A surface crowded with carboxylates is a demanding place to bind, because each charged group that a binder covers gives up water and needs a polar partner in return. The site considered here, on a DUF1877 family protein from Paenibacillaceae, spreads glutamates and aspartates across helix and loop, and mixes them with aromatic side chains and a loop bearing lysine and arginine. The binder is a nanobody.

Target sequence: MSSEMINSSYYVGFEGEPELTLIYENLNDRYELRLWNGYFETLLDCMFEQVTDQSGILYEYSIYEGWYEESPWEIKNIKEAIQLFKSFDATKLTEDRVKVSKNIIATLPALASDIVTFLEQAITNGNRVFIVYE

Starting nanobody: EVQLLESGGGEVQPGGSLRLSCAASGFTFSRHAMSWYRQAPGKQREWVSVIFAGGRTDYAESVKGRFTISRDNAKNTLYLQMSSLRAEDTAVYYCAKSRGGSTLIRGLYWGQGTLVTVKP

Predicted starting complex, target first:
């Protein structure tokens, strides 16, 4: 697997921390978006306040199942996932919800955008997307 | 069952020091971010410090340079070394973890708390 097909920008500096990877494959290539699991949790926590009950990723996260229980875990409805991450609105973050680190919060808009791009590329090619938690 | 047991609180004079401990069980301690929060009488509980699974730390501005968070994964114990204590540090201090374990935004598990009193 080529390193050019792996984006690990959101894991740099978190060596030793739990990692979460979005993965899809086409015929000869494997594409990975690797991130510190805490970025993913922070992003989902923020969106949890911004949306009503949803199925898929947000539901599984809310009950700590999905990729926490079975990894790799398939994103069954990629269009729903795209809409979820598109709904992220950084202007709705409050200090009470995000007091842990301003650097983590500042990274979330770019991460949400890159997740959307990753998912859009996968669905354009008809690929299945998986979450790997390790 | 997740259990978090704080200890080490007490009374000190301004400028004094205390070391708080939190004994943890019921989860894989080494894979979890752990934090300290505190609650002064009549105020909301506020974040004090975090230590992540990989050892990175961060602190509330009001305690930077005076408090040091650390962990001993072999003993499943979280620590807070407090120095240069001030009257405004008087609070019940709580050990915390989130359910997911990598962040503390959803810190749903708390210990019982340990009281720190800094006398005027």
């Amino acid at each position: 697997m080529s390193s050019e097909m792996i984006n690990s920008s959101y894991y740099v500096g978190f060596e030793g921390e739990p990692e979460l990877t979005l993965i899809y494959e086409n015929l000869n290539d494997r594409y990975e978006l690797r991130l510190w699991n805490g970025y993913f949790e922070t992003l989902l926590d923020c969106m949890f306040e911004q949306v009503t009950d949803q199925s898929g990723i947000l539901y599984e996260y809310s009950i700590y199942e999905g990729w926490y229980e079975e990894s790799p875990w398939e994103i069954k409805n990629i269009k729903e996932a795209i809409q979820l991450f598109k709904s992220f609105d950084a202007t709705k973050l409050t200090e009470d919800r995000v007091k842990v680190s301003k650097n983590i919060i500042a990274t979330l808009p770019a991460l949400a955008s890159d997740i959307v791009t990753f998912l859009e590329q996968a669905i354009t090619n008809g690929n299945r997307v998986f979450i790997v938690y390790e | 069952e997740v259990q978090l047991l704080e200890s080490g609180g007490g009374e000190v004079q301004p400028g004094g020091s205390l070391r708080l401990s939190c004994a943890a069980s019921g989860f894989t301690f080494s894979r979890h971010a752990m934090s300290w929060y505190r609650q002064a009488p009549g105020k909301q509980r506020e974040w004090v410090s975090v230590i992540f699974a990989g050892g990175r730390t961060d602190y509330a501005e009001s305690v930077k340079g005076r408090f040091t968070i650390s962990r001993d994964n072999a003993k499943n114990t979280l620590y807070l070394q407090m120095s240069s204590l001030r009257a405004e540090d008087t609070a019940v201090y709580y050990c915390a973890k989130s359910r997911g374990g990598s962040t503390l935004i959803r810190g749903l598990y708390w210990g019982q708390g340990t009281l720190v009193t800094v006398k005027p």

All structures and binding effects described here are computed, and none has been measured. Residues are numbered sequentially along each chain.

At the start, the nanobody's CDR2 rests F52 against target W36 and offers backbone hydrogen bonds to target E17. CDR3 lies along the target helix from N37 to D45, while framework W47 meets target K99. Each variant is built on the running best and compared with it.

## Variant 1: R56N+T103L

R56N+T103L is predicted to strengthen binding. In CDR2, N56 keeps the arginine's hydrogen bond to the backbone of target G13. In CDR3, threonine touched target G38 and bonded through its backbone to E41. Leucine instead settles among target W36, Y39, T42 and V100, with backbone hydrogen bonds to target T42 and K99.

Burying leucine in this largely nonpolar patch is a plausible source of the gain, but the substitutions come together and the whole pose shifts, so neither can take sole credit. Both are carried forward.

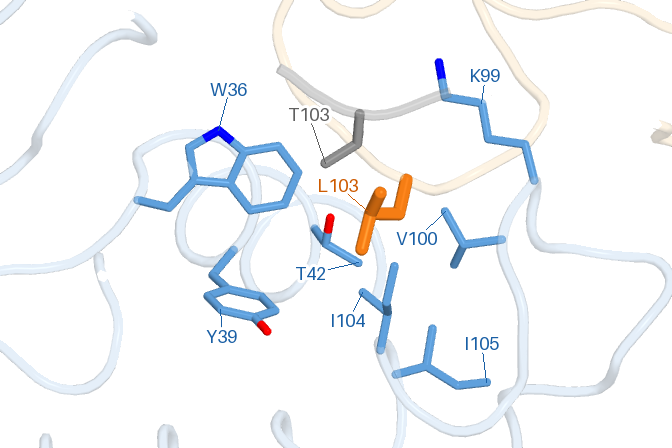
T103L among target W36, Y39, T42 and V100, with the old binder laid onto the new pose, the old side chain gray, the new one orange and target residues blue. In every panel, a dashed line is a polar contact in that particular model; the text follows the consensus of the predictions, so the two can differ.

## Variant 2: G101Q

With G101Q, predicted affinity increases. This CDR3 position keeps its backbone hydrogen bond to target E41 and now has a side chain that reaches target P18. In CDR2, the backbones of G54, G55 and N56 gain hydrogen bonds to target E17. Glutamine may help by filling space beside the proline while keeping a tip that suits polar surroundings. It joins the running best.

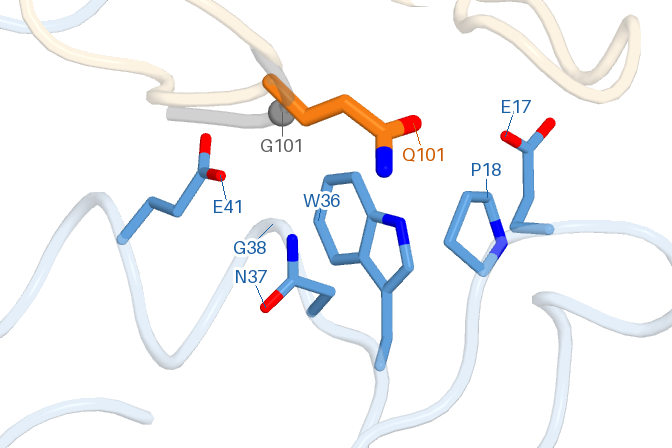
G101Q beside target E17, P18, W36, N37 and E41.

## Variant 3: Q101K+S102R

Q101K+S102R is predicted to impair binding severely. Before the change, binder Q101 touches target P18, and binder S102 lies against target E41 and hydrogen-bonds to D45. The variant cannot be placed reliably on the target, so there are no new contacts to explain the loss. Adding positive charge near an acidic surface is evidently no guarantee of a better prediction, and the pair is dropped.

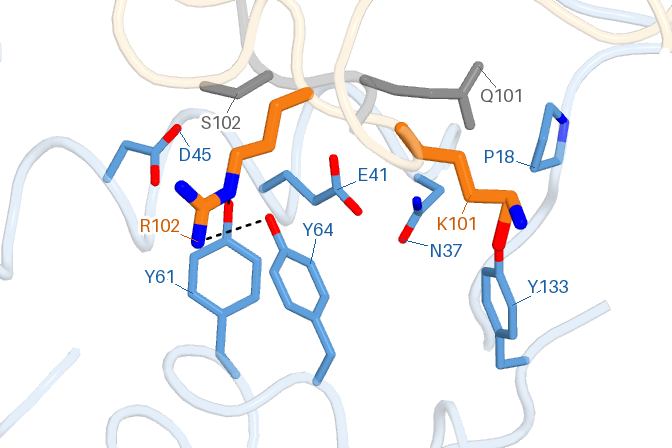
Q101K+S102R with target P18, N37, E41 and D45.

## Variant 4: S35Q+G54N

S35Q+G54N is expected to reduce affinity. In CDR1, S35 only grazed target K99, and glutamine finds no lasting contact. In CDR2, N54 retains the backbone bond to target E17 and lies against G16 and E17, but binder G55 and N56 lose their backbone bonds to that glutamate.

Glycine can adopt backbone angles that are costly for other residues, and it may let this loop wrap around the carboxylate. S35Q could also contribute, and neither substitution is kept.

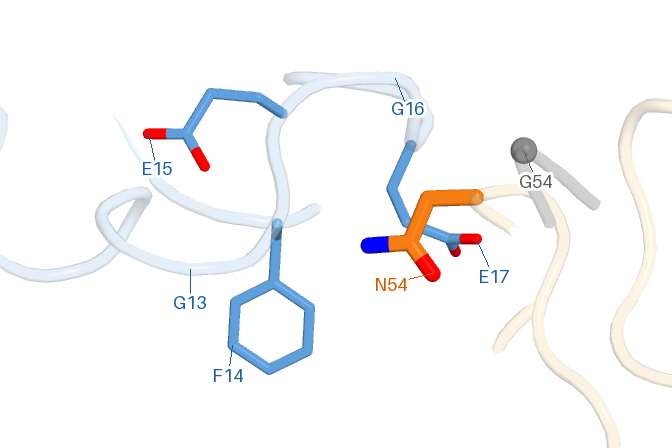
G54N next to the target loop from G13 to E17.

## Variant 5: Q101V+L104K

Under Q101V+L104K, predicted affinity decreases sharply. The pair replaces the glutamine beside target P18 and a CDR3 leucine that covers target T42, D45 and C46. No trustworthy binding mode emerges, which leaves the cause open. Branched valine might strain the loop, or lysine might pay for partial burial of its charge. The running best stands.

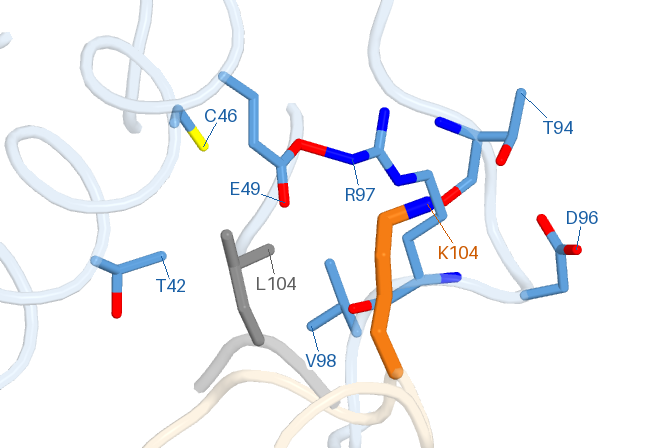
L104K near target T42, C46, E49 and D96, with the variant laid onto the earlier design's pose.

## Variant 6: F52Y+L108T

F52Y+L108T is predicted to be neutral. Where phenylalanine contacted target W36, tyrosine also reaches F14 and E17. In CDR3, T108 exchanges leucine's packing against target K99 for a hydrogen bond to it. Elsewhere, binder Q101 gains a bond to target Y133, while binder D58 loses one to the backbone of target S101. The effects may cancel or may each be small, and the pair is not retained.

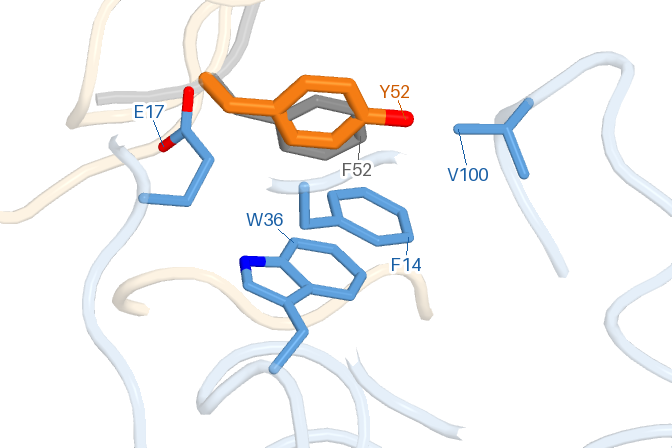
F52Y with target F14, E17, W36 and V100.

## Variant 7: A53S+I105D

A53S+I105D leaves predicted affinity about the same. Binder A53 had a backbone hydrogen bond to target E17, whereas serine only brushes E17 and P18. At binder position 105, aspartate preserves both the contact with target R97 and the bond between their backbones. Such different side chains doing the same job suggests that this position works mainly through its main chain. The running best is unchanged.

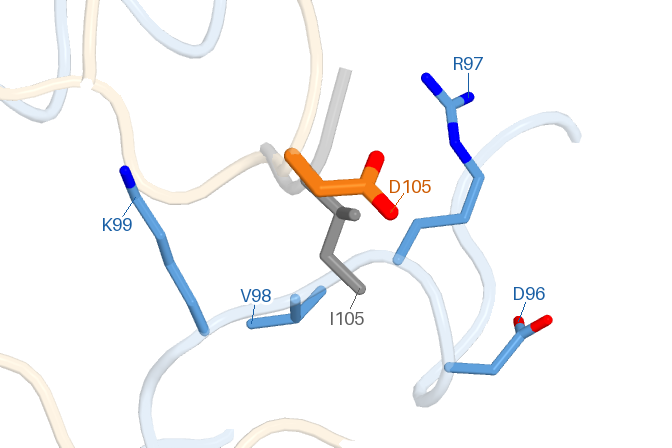
I105D alongside target D96, R97, V98 and K99.

## Variant 8: Q101L

Q101L is predicted to weaken binding. Leucine keeps the contact with target P18 and the backbone bond to E41, and adds contacts with N37 and G38. However, binder R99 loses a hydrogen bond to the backbone of target S62, and binder L103 loses touch with target I104.

More contact at one position need not improve the whole interface. This partly polar spot may suit an amide better than a branched hydrocarbon, and glutamine stays.

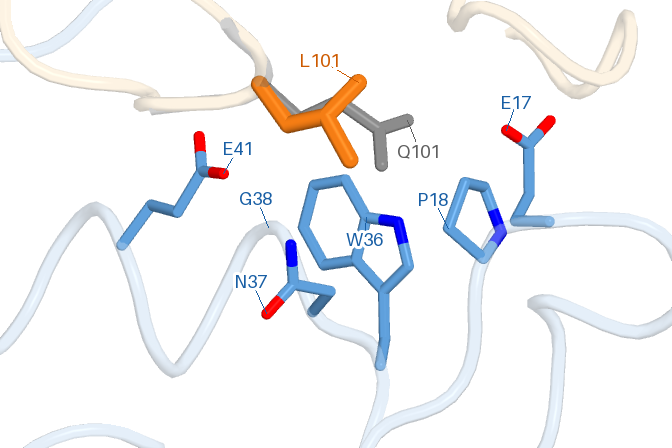
Q101L among target P18, N37, G38 and E41.

## Variant 9: A33I+F52Y

A33I+F52Y is expected to enhance affinity. In CDR1, alanine made no consistent contact, but isoleucine is long enough to reach target W36. Y52 again spans target F14, E17 and W36. CDR3 adjusts too: Q101 bonds to target Y133, and the backbones of L103 and R106 bond to target V98 and D96, respectively, although binder R99 leaves target S62 and Y64.

The target tryptophan now meets binder I33, Y52 and L103, and better burial of its ring is a reasonable explanation. F52Y was part of a neutral pair earlier, which points toward A33I, but neither is tested alone. Both enter the running best.

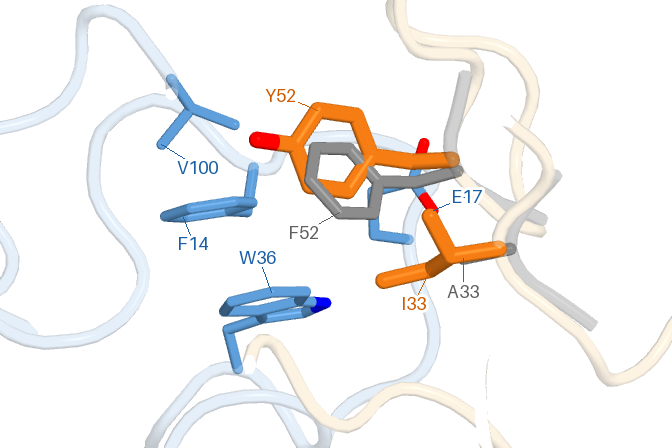
A33I+F52Y with target F14, E17, W36 and V100.

## Variant 10: L104H

L104H is predicted to be deleterious. Histidine keeps leucine's contacts with target D45 and C46 and adds a hydrogen bond to E49, but gives up T42. Nearby, binder R106 loses its salt bridge and backbone bond to target D96. The new polar bond seems a poor trade for aliphatic packing and a well-placed arginine, so leucine remains.

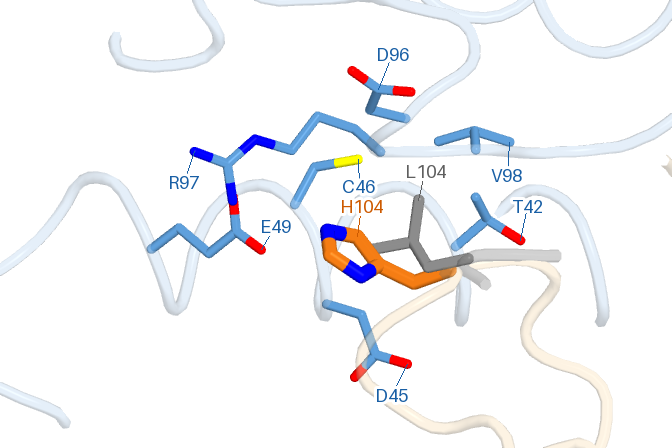
L104H near target T42, D45, C46, E49 and D96.

## Variant 11: D58E

D58E has no clear effect on predicted binding. The CDR2 aspartate already hydrogen-bonds to target S101. Glutamate does too, while also bonding to that serine's backbone and lying against target V100 and S101. The cost of ordering a longer side chain may offset the additions. D58 is kept.

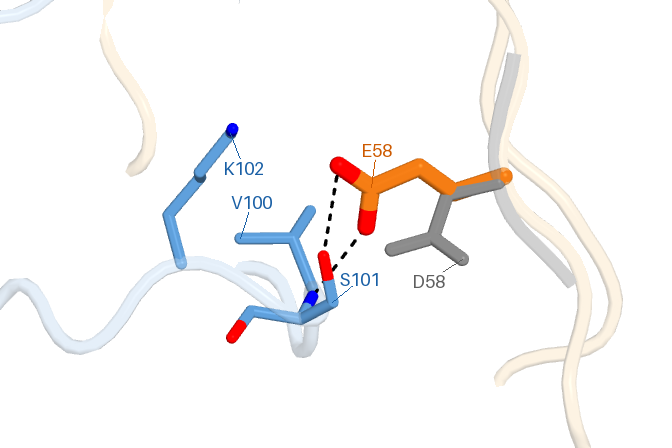
D58E beside target V100, S101 and K102.

## Variant 12: L103F+R106S

L103F+R106S is predicted to weaken binding greatly. Phenylalanine still contacts target W36 and I104 and adds V100, but lacks leucine's backbone bond to target V98. Binder R106 formed salt bridges with target E49 and D96, whereas serine manages only a hydrogen bond to E49.

Losing a charged link between the target's helix and loop is a likely cost, though the bulkier ring may also displace CDR3. Both substitutions are discarded.

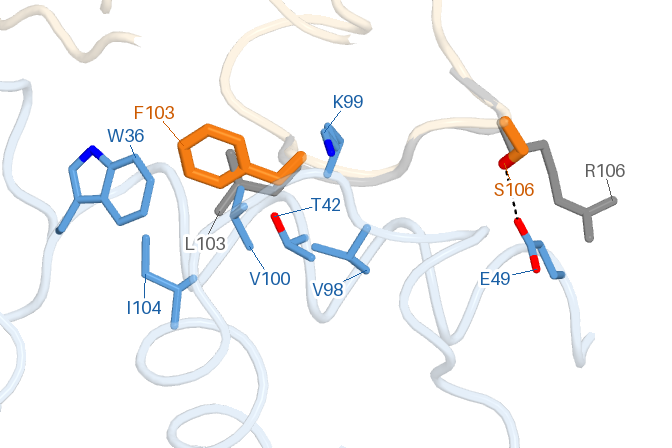
L103F+R106S with target W36, T42, E49, V98, V100 and I104.

## Variant 13: I105V

For I105V, the prediction is neutral. Valine touches target D96 and R97 as isoleucine did. Its backbone hydrogen bond moves from D96 to R97, and binder R106 loses its backbone bond to target D96. Isoleucine's extra carbon appears to matter little, and the running best stays as it is.

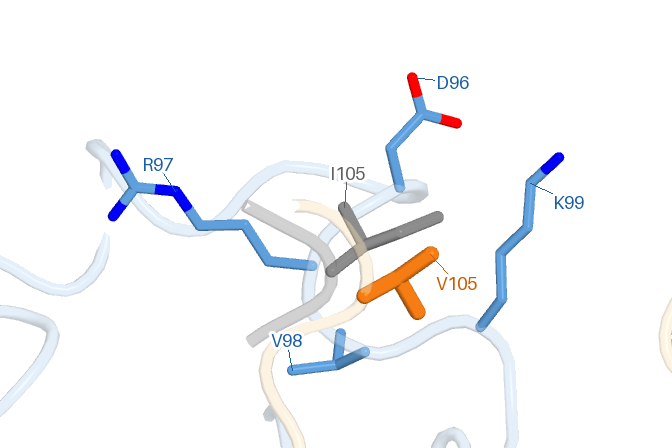
I105V against target D96, R97, V98 and K99.

## Variant 14: D58E+I105V

Combining D58E+I105V leaves predicted affinity essentially unchanged. Binder E58 again extends its contacts to target V100 and the S101 backbone. Binder V105 keeps the backbone bond to target D96 this time, and touches V98 as well as D96 and R97. These individually neutral substitutions show no sign of cooperating and are not carried forward.

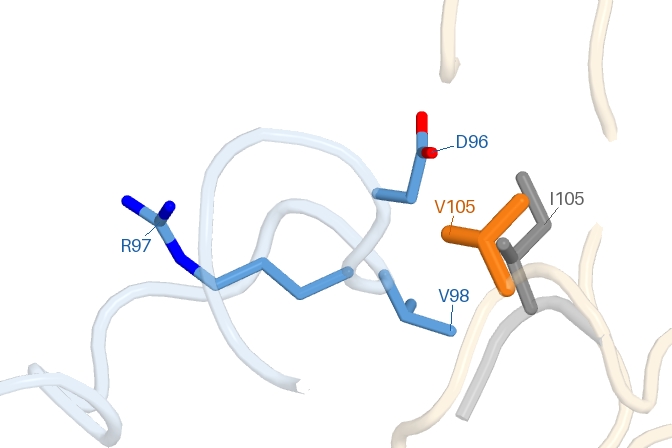
I105V with target D96, R97 and V98.

## Variant 15: Y52R+R99K

Y52R+R99K is predicted to be strongly deleterious. Binder R52 keeps tyrosine's contacts and adds a salt bridge to target E17 and a bond to the G13 backbone. Yet binder A53 and G55 lose their backbone bonds to that glutamate. In CDR3, lysine at position 99 rests against target Y64 and lacks arginine's salt bridge to target D45.

The new arginine may compete with the CDR2 backbone for the same carboxylate, and the lost CDR3 salt bridge may add to the damage. Neither substitution is adopted.

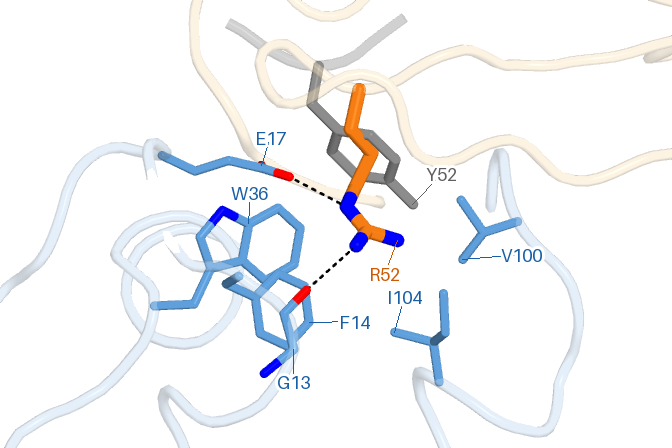
Y52R among target G13, F14, E17 and W36.

## Variant 16: G54S+R106M

G54S+R106M is expected to reduce affinity by a large margin. Binder S54 gains its own hydrogen bond to target E17, but binder G55 and N56 lose their backbone bonds to it, as they did with asparagine at position 54. Uncharged M106 makes only glancing contact with target E49, and the salt bridges to E49 and D96 disappear. Both changes echo earlier losses, although their shares cannot be separated. The pair is set aside.

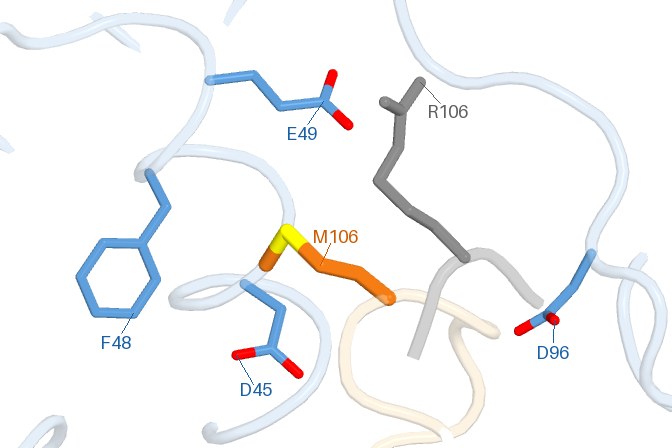
R106M near target D45, F48, E49 and D96.

## The resulting design

The overall best is variant 9, which carries A33I+F52Y+R56N+G101Q+T103L. Its predicted binding is far better than that of the starting nanobody, and its interface is modelled with confidence.

Final sequence: EVQLLESGGGEVQPGGSLRLSCAASGFTFSRHIMSWYRQAPGKQREWVSVIYAGGNTDYAESVKGRFTISRDNAKNTLYLQMSSLRAEDTAVYYCAKSRGQSLLIRGLYWGQGTLVTVKP

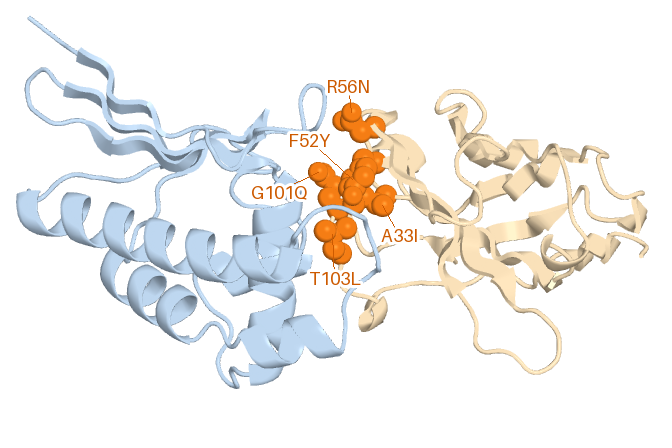
The whole final complex, with the target pale blue, the binder pale orange and the side chains that differ from the start as orange spheres.

## What this target wants

The predictions favor nonpolar cover for target W36, supplied by aliphatic side chains at binder positions 33 and 103 and an aromatic ring at 52. They also favor leucine at binder 104, against target T42, D45 and C46, and glutamine over glycine or leucine at binder 101, beside target P18.

The target's acids appear to need different kinds of partner. Target E17 is held by the CDR2 backbone from 53 to 56, with glycine at 54. Target D45 pairs with binder R99 and the small, polar S102, while target E49 and D96 share binder R106. Binder positions 58 and 105 are more forgiving, accepting glutamate and valine, respectively, without predicted gain or loss.

The predictions disfavor histidine at binder 104. With less certainty, because the evidence comes from paired substitutions, they also argue against adding a side chain at 54, replacing the arginines at 99 and 106, or introducing positive charge at 52, 101, 102 or 104. Across the site, they favor adding packing while preserving the CDR2 backbone bonds and the CDR3 salt bridges.